A tyrosine on a loop, with two histidines among the residues nearby, is the landmark of this site on a bacterial ParB/Sulfiredoxin domain-containing protein. The site also takes in hydrophobic side chains, such as isoleucines, and scattered charges. The binder is a 68-residue minibinder that meets it mainly with a strand and a helix.

Target sequence: MSKKYIELPVKDWPNFEMSWDLTASAQHFSDDGISQDDFSLAYKEPLLIAWVKMHELDNALYGHSIRKKEEIWSIGCKDKVAKVIAYCVENKQMTPAHIQPHKSLNAITIIGGNHRLAVCRALELEIIPVLIERIYENDLKNIINVDRVEEAI

Starting binder: MEREYRLSDKILAKVSLDEGYAEVKVYRIKEDGTISRLILSFDIYDPNISFEQVEELLKDMKPSLERR

The predicted pose of the binder on its target:
């Protein structure tokens, strides 16, 4: 029951920590609306986990100015933000957001996980994991500093 | 508002703009032109996003989309 969190100021949120599901099998949850089977057909190998600084990611987002913690209830889907809070309060592991670097644009788009990133901003997390295709690892590193890259479990 | 972009013989993108965001769905299509499967679905939460900006992103992604 997540409706009770809608528009709740961050200071009034229950205490919780973001716990990350770093398994390959959970990665399809990062891409809303895609089944596990279709995700496996679209991505021939598991996505990599890149640990990145939240502020560097935010500074590189394509066309987006809506990534400040103060904007958490004014932009995006309030129901989805509330569901992320509820999920974390229940101590469930969250699949990292999936990002796409765009070398030609020197920018990054969020493919999935807009609302889990919004919660990360509200909690003022410094370093977070994100999912990226192996073929884009070097492109990402040319746009932002990546703390480390690892294989999914 | 909705637009369709045929990115290749195998890839069709449907882009819907609504107040405050773009919804982007990309499909693999069969030889007869029917949809085979969804290969990418994402939203862009940007109050000023345009169809032209989304098309720019999709063109940049085309090599990856072709492999999916």
């Amino acid at each position: 029951m997540s409706k009770k969190y809608i528009e709740l100021p961050v200071k009034d949120w229950p205490n919780f920590e973001m716990s990350w599901d770093l398994t390959a099998s959970a990665q399809h949850f990062s891409d809303d609306g895609i089944s596990q089977d279709d995700f496996s057909l679209a991505y021939k190998e598991p996505l990599l986990i890149a640990w990145v600084k939240m502020h560097e990611l935010d500074n590189a987002l394509y066309g987006h100015s809506i990534r400040k913690k103060e904007e958490i209830w004014s932009i995006g889907c309030k129901d989805k933000v509330a569901k992320v809070i509820a999920y974390c309060v229940e101590n469930k592991q969250m699949t990292p957001a999936h990002i796409q670097p765009h070398k030609s644009l020197n920018a990054i788009t969020i493919i999935g996980g807009n609302h889990r990133l919004a919660v990360c901003r509200a909690l003022e997390l410094e370093i977070i994991p994100v999912l990226i295709e192996r073929i884009y690892e070097n492109d990402l590193k040319n746009i932002i500093n990546v703390d480390r890259v690892e294989e999914a479990i | 508002m909705e637009r369709e972009y045929r990115l290749s013989d195998k890839i069709l993108a449907k882009v819907s703009l609504d107040e405050g965001y773009a919804e982007v769905k990309v499909y693999r299509i069969k030889e007869d032109g029917t949809i085979s499967r969804l290969i990418l679905s994402f939203d862009i939460y940007d109050p000023n996003i345009s169809f032209e900006q989304v098309e720019e992103l999709l063109k940049d992604m085309k090599p990856s989309l072709e492999r999916r």

Every structure and outcome here comes from computer prediction, and none has been measured in an experiment. Mutations are always in the binder, and each design is made from the best design so far and compared with it.

## Leu38 and Ile39

If the Leu38→Phe, Ile39→Leu design were made, would it lose grip on the target? No, its predicted grip stays about the same.

Both positions lie on the binder's strand. Leu38 rests against the target's Ile34, and the larger Phe keeps that contact while reaching Gly33. Position 39 only grazes the target with either side chain. These swaps preserve hydrophobic character, which may be why little changes. Neither is kept.

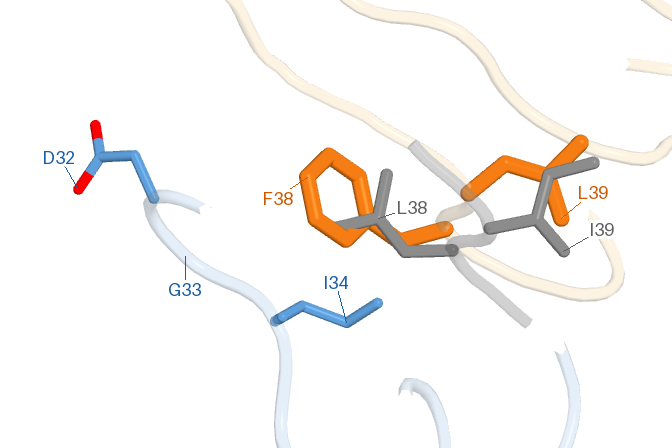
Leu38→Phe and Ile39→Leu by the target's Asp32, Gly33 and Ile34, with old side chains in gray, new ones in orange and target residues in blue. Dashes in these pictures mark polar contacts in a single prediction; a bond that most other predictions lack is treated as absent in the text.

## Arg37 and Asp46

Do Arg37→Val and Asp46→Thr strengthen or weaken the complex? They weaken it in the prediction.

On the strand, Arg37 lies against the target's Leu41, close to the like charge of Lys44. The shorter Val meets the target's Asp38 instead. In the binder's loop, Asp46 sits against the target's His64, whereas Thr only skims the stretch from Tyr62 to Ser65. Either lost contact could be responsible.

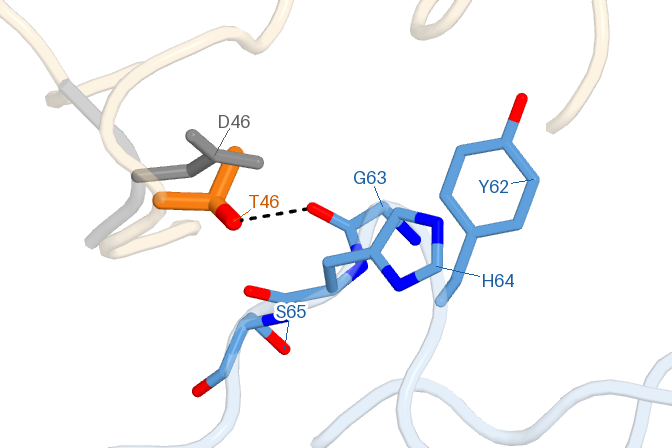
Asp46→Thr beside the target's Tyr62, Gly63, His64 and Ser65.

## Leu38

In which direction does Leu38→His push binding? Hardly anywhere; predicted binding stays put.

His gives up the target's Ile34, but it leans on Gly33 and hydrogen-bonds to the backbone of Asp32. A polar contact seems able to stand in for a hydrophobic one beside this loop. The starting design remains the best so far.

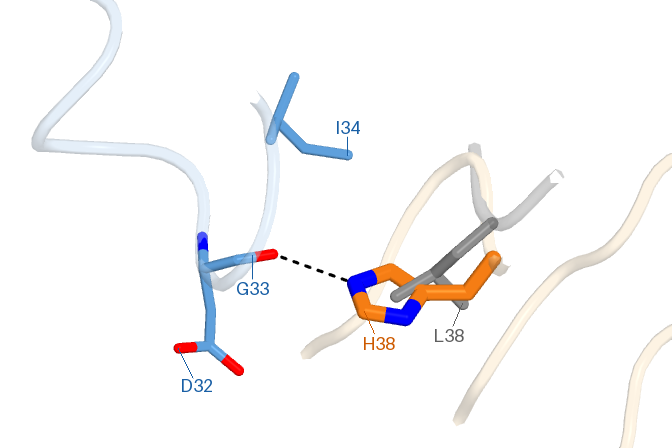
Leu38→His near the target's Asp32, Gly33 and Ile34, with the old binder laid onto the new pose.

## Arg37 and Leu57

Is binding gained or reduced with Arg37→Val and Leu57→Phe? The model has it sharply reduced.

Leu57, on the binder's helix, nestles among the target's Tyr62, His102 and Thr109. Phe touches all of these and Leu105 too, but the binder's neighboring Glu56 loses its hydrogen bond to Tyr62. Val37 also leaves the target's Leu41. The ring may crowd its surroundings, though the two mutations cannot be judged separately.

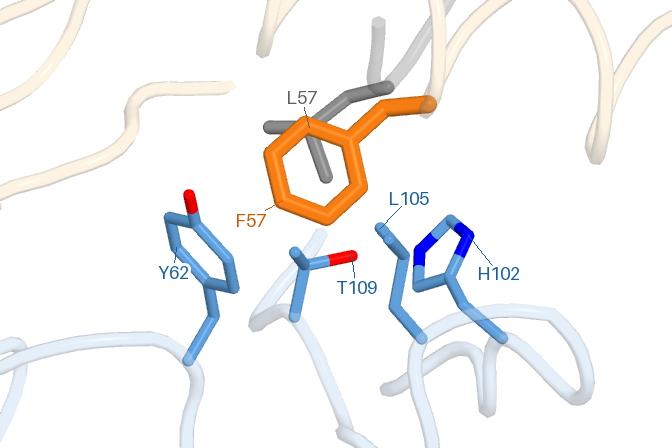
Leu57→Phe among the target's Tyr62, His102, Leu105 and Thr109.

## Leu40 and Arg68

Does the Leu40→His, Arg68→Gln design retain less affinity than the best design so far? Yes, it is predicted to retain far less.

Leu40, on the strand, covers the target's Ile111. Arg68, at the binder's C-terminus, lies along the target's Ala42 and Tyr43, hydrogen-bonds to Tyr43 and forms a salt bridge with Glu133. The mutant cannot be placed reliably, so its contacts are unknown. Putting a polar ring against isoleucine and removing the bridging charge are both plausible causes.

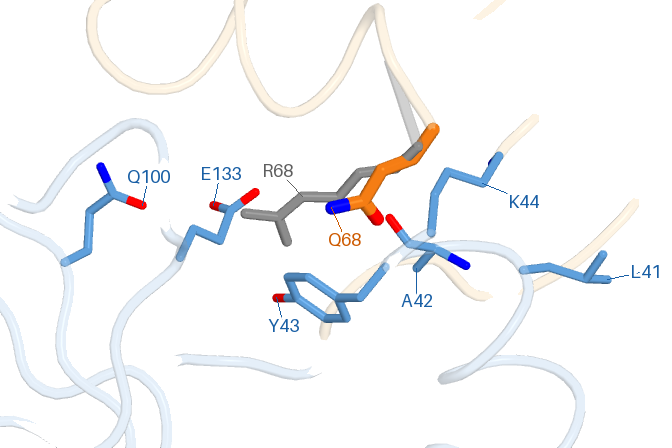
Arg68→Gln near the target's Ala42, Tyr43 and Glu133, with the variant laid onto the earlier design's pose.

## Leu57

Would a Leu57→Asn design lose grip on the target? Yes, its modelled grip loosens greatly.

Asn keeps contact with the target's Tyr62 but lets go of His102 and Thr109. It is close to leucine in size, yet its amide needs hydrogen-bond partners and finds none on the target. As a lone mutation, it is good evidence that this spot favors a hydrophobic side chain.

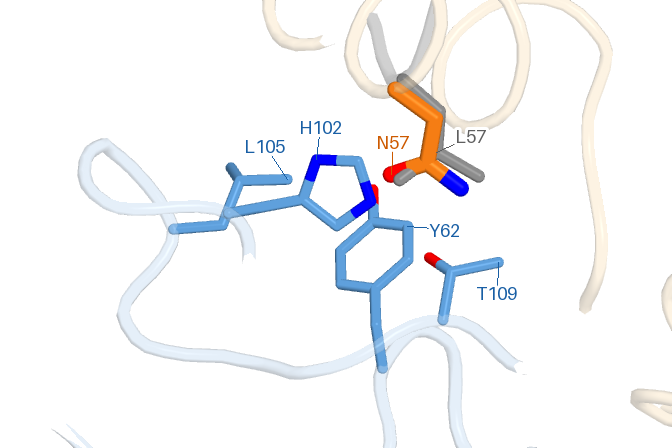
Leu57→Asn among the target's Tyr62, His102, Leu105 and Thr109.

## Glu56 and Leu57

Do Glu56→Asn and Leu57→Tyr make the complex stronger or weaker? Weaker, by the prediction.

Glu56 reaches from the helix to hydrogen-bond with the target's Tyr62 and rest on Leu105, while the shorter Asn makes no lasting contact. Tyr57 keeps leucine's partners and adds Leu105, as Phe did. The cost could come from the lost hydrogen bond, the bulkier ring or both.

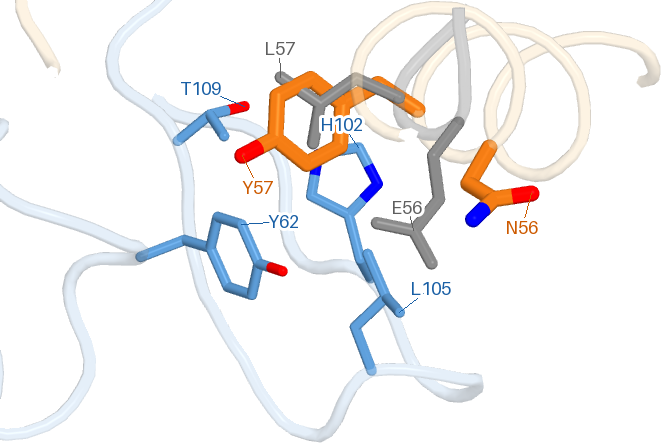
Leu57→Tyr and Glu56→Asn by the target's Tyr62, His102, Leu105 and Thr109.

## Arg37 and Leu57 again

Which way do Arg37→Met and Leu57→Trp push binding? Steeply downward, as computed.

Met37 trades the target's Leu41 for Asp38. Trp57 keeps leucine's partners and even hydrogen-bonds to the target's Thr109. Elsewhere on the helix, however, Gln53 comes away from the target's Tyr62, and Ser64 loses its hydrogen bond to Glu133. A large ring may shift the helix, but the mutation at 37 could equally account for the drop.

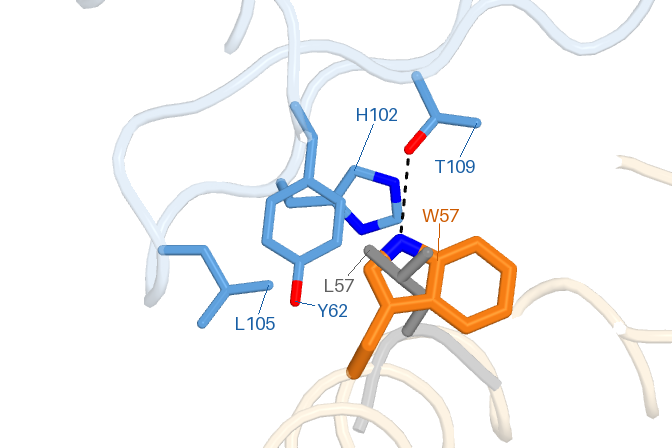
Leu57→Trp among the target's Tyr62, His102, Leu105 and Thr109.

## Asp60

Does Asp60→Tyr gain binding or reduce it? It reduces predicted binding.

From the helix, Asp60 lies against the target's His102 and hydrogen-bonds to both His102 and Ser104. Tyr loses those bonds and settles against Ser104 and Leu105, while the binder's Glu56 loses its hold on Tyr62 and Leu105. A compact carboxylate appears to suit these polar partners better than a bulky ring, and hydrogen bonds gained elsewhere do not compensate.

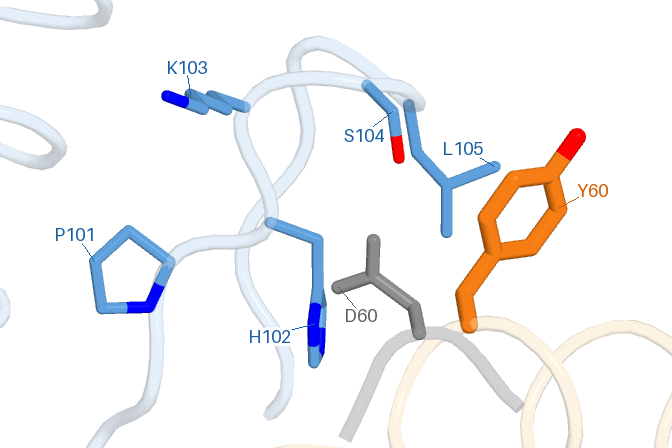
Asp60→Tyr beside the target's His102, Ser104 and Leu105.

## Ile44

Does the Ile44→Leu design hold less affinity than the best design so far? No, its expected affinity is about the same.

The binder's Ile44, on the strand, has no persistent contact with the target, and Leu merely brushes the target's Thr109. An exchange of similar side chains at the margin of the interface probably has little to gain or lose. It is not kept.

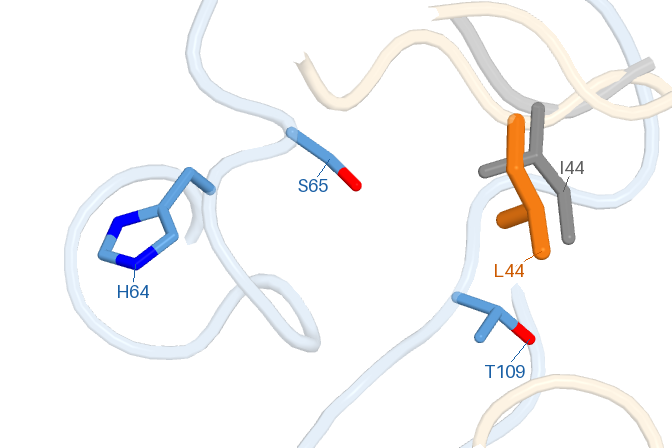
Ile44→Leu near the target's His64, Ser65 and Thr109.

## Arg37

If the Arg37→Glu design were made, would its grip on the target slip? Yes, the predicted grip is much looser.

Reversing the charge might seem helpful, since Arg37 sits near the target's positive Lys44. But Glu forms no salt bridge with that lysine and keeps only a faint contact with Leu41. Arginine's long side chain probably matters for covering Leu41, which Val and Met also fail to do. The target's nearby Asp38 may additionally repel an acid.

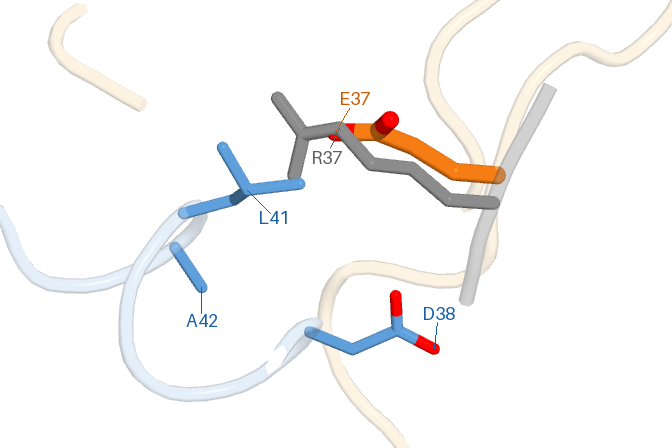
Arg37→Glu by the target's Asp38, Leu41 and Ala42.

## Leu57 again

Does Leu57→Ala strengthen or weaken the complex? It weakens the modelled complex.

Alanine's methyl group scarcely reaches the target's Tyr62, His102 and Leu105, and the Thr109 contact disappears. The loss is smaller than with Asn, which suggests that leaving this space underfilled costs less than putting a polar group in it. The starting design is still the best so far.

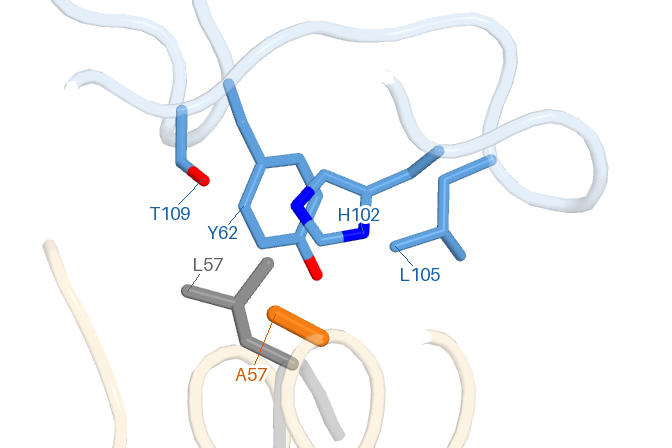
Leu57→Ala among the target's Tyr62, His102, Leu105 and Thr109.

## Ser64

In which direction does Ser64→Asn move binding? Upward, in the prediction.

Ser64, late in the binder's helix, hydrogen-bonds to the target's Glu133 and touches Tyr136. Asn keeps both interactions, adds a hydrogen bond to Tyr136 and reaches Ile135. Its amide extends farther than serine's hydroxyl and can donate and accept through separate atoms, which likely lets it engage the acid and the tyrosine together. Asn64 is carried forward in the new best design so far.

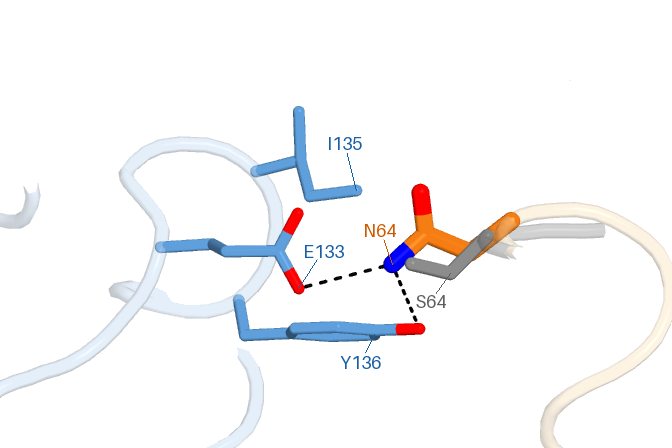
Ser64→Asn beside the target's Glu133, Ile135 and Tyr136.

## Arg67

Is binding gained or reduced with Arg67→Gln? Neither; computed binding is essentially unchanged.

In the Asn64 design, Arg67 at the end of the helix only grazes the target's Lys44 and Ile135. Gln67 makes a backbone hydrogen bond to Lys44, while the binder's Asn64 slips off Ile135. The positive charge seems dispensable here, but removing it brings no benefit, so Arg stays.

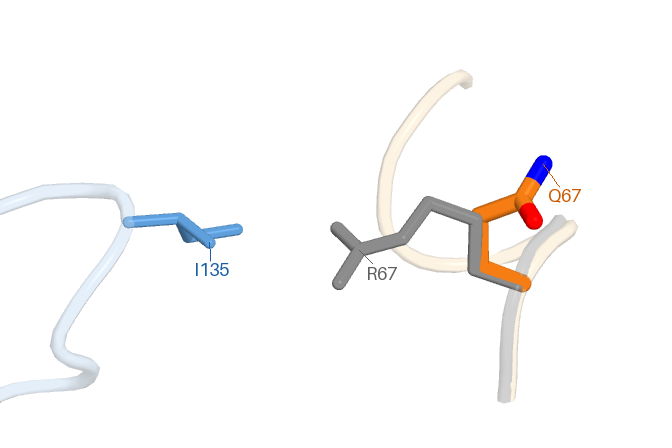
Arg67→Gln near the target's Ile135.

## Arg68

Does the Arg68→Pro design retain less affinity than the best design so far? Yes, its predicted affinity is lower.

Proline has neither arginine's reach nor its charge. It loses the contacts with the target's Ala42 and Tyr43 and the salt bridge to Glu133, and just brushes Lys44. The binder's Arg67 takes over the bridge, apparently without making up for the rest. Even a terminal residue can help carry an interface.

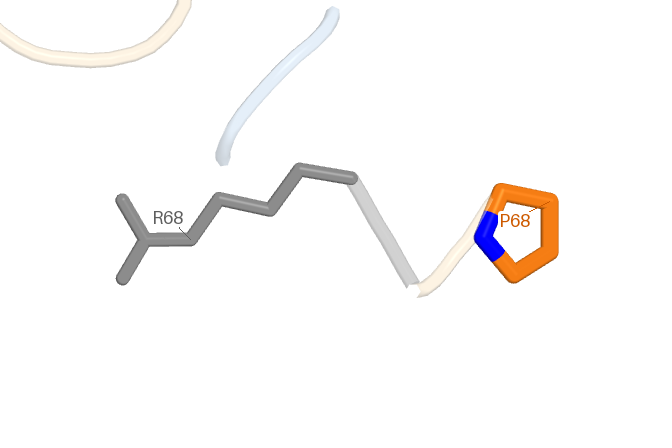
Arg68→Pro, with the old binder laid onto the new pose and no target residue close enough to be drawn.

## Gln53 and Asn64

Would a design with Gln53→Met and Asn64→Asp lose grip on the target? Yes, its grip is expected to loosen.

Met53, on the helix, stays against the target's Tyr62 as Gln did and adds a backbone hydrogen bond to it. Asp64 keeps its hold on the target's Tyr136 but loses Ile135 and the hydrogen bond to Glu133. A carboxylate cannot normally donate that bond and would repel the glutamate. That makes Asp64 the likelier cause, although it is not tested alone.

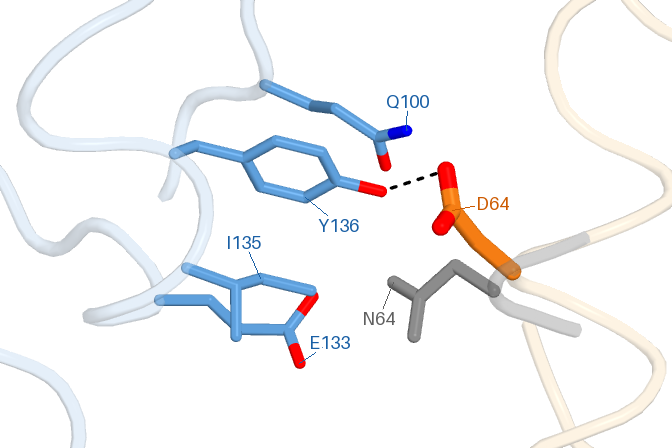
Asn64→Asp by the target's Glu133, Ile135 and Tyr136.

## Leu38 and Asn48

Do Leu38→Val and Asn48→Glu strengthen or weaken the complex? Together they strengthen it, as modelled.

The binder's Val38 keeps the contact with the target's Ile34 and gains a backbone hydrogen bond to the target's Asp38. In the binder's loop, Asn48 has no stable partner, but the longer Glu reaches the target's His64, lying against it and hydrogen-bonding to it. The binder's Lys25 and Ser41 also engage the target's Gly33. Valine suits strands and a carboxylate suits histidine, so either mutation could help. Both are carried forward.

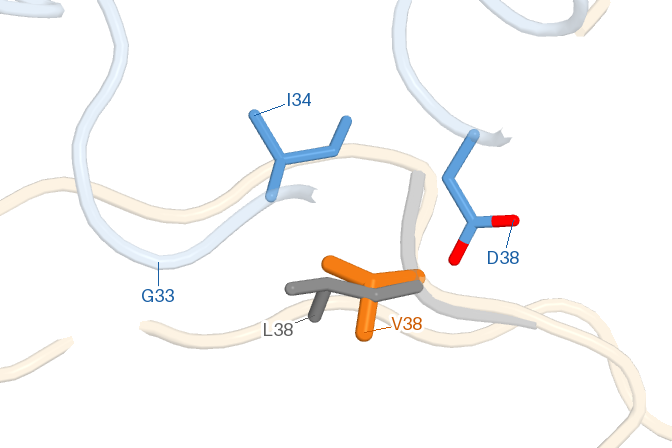
Leu38→Val beside the target's Gly33, Ile34 and Asp38.

## What this target wants

The best design overall carries Leu38→Val, Asn48→Glu and Ser64→Asn. It is predicted to bind far better than the starting design, with a confidently modelled interface.

Final binder: MEREYRLSDKILAKVSLDEGYAEVKVYRIKEDGTISRVILSFDIYDPEISFEQVEELLKDMKPNLERR

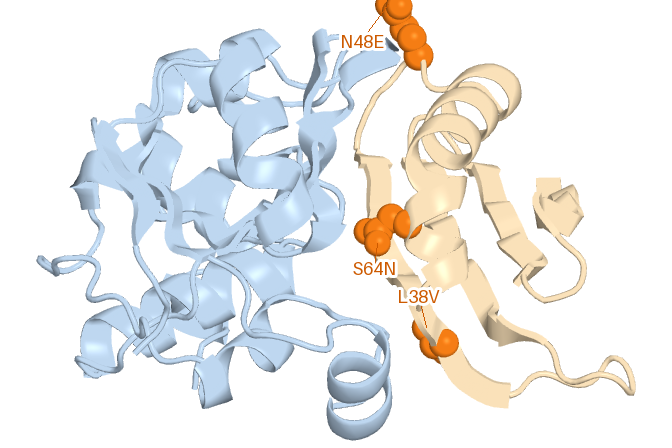
The whole final complex, with the target in pale blue, the binder in pale orange and side chains that differ from the start as orange spheres.

On the binder's helix, the predictions favor a medium-sized hydrophobic residue, Leu57, among the target's Tyr62, His102 and Thr109. They favor polar residues nearby: Asp60 for the target's His102 and Ser104, and Asn64 for its Glu133 and Tyr136. Long, positive side chains are preferred at 37, against the target's Leu41, and at 68, against its Tyr43 and Glu133.

The binder's Glu56 by the target's Tyr62, Leu40 on its Ile111, and Asp46 and Glu48 by its His64 also look useful, though each is changed only alongside another mutation. The binder's Phe42 on the target's Ile111, Tyr45 by its Asn114 and His115, and Met61 on its Gln100 and His102 are part of the interface but go untested. Binder positions 38, 39, 44 and 67 tolerate the substitutions tried.

The predictions argue against a tiny or polar side chain at binder position 57, an acid at 37, a bulky ring at 60 and proline at 68. Less certainly, because the evidence comes from paired mutations, they also disfavor aromatic rings at 57 and an acid at 64.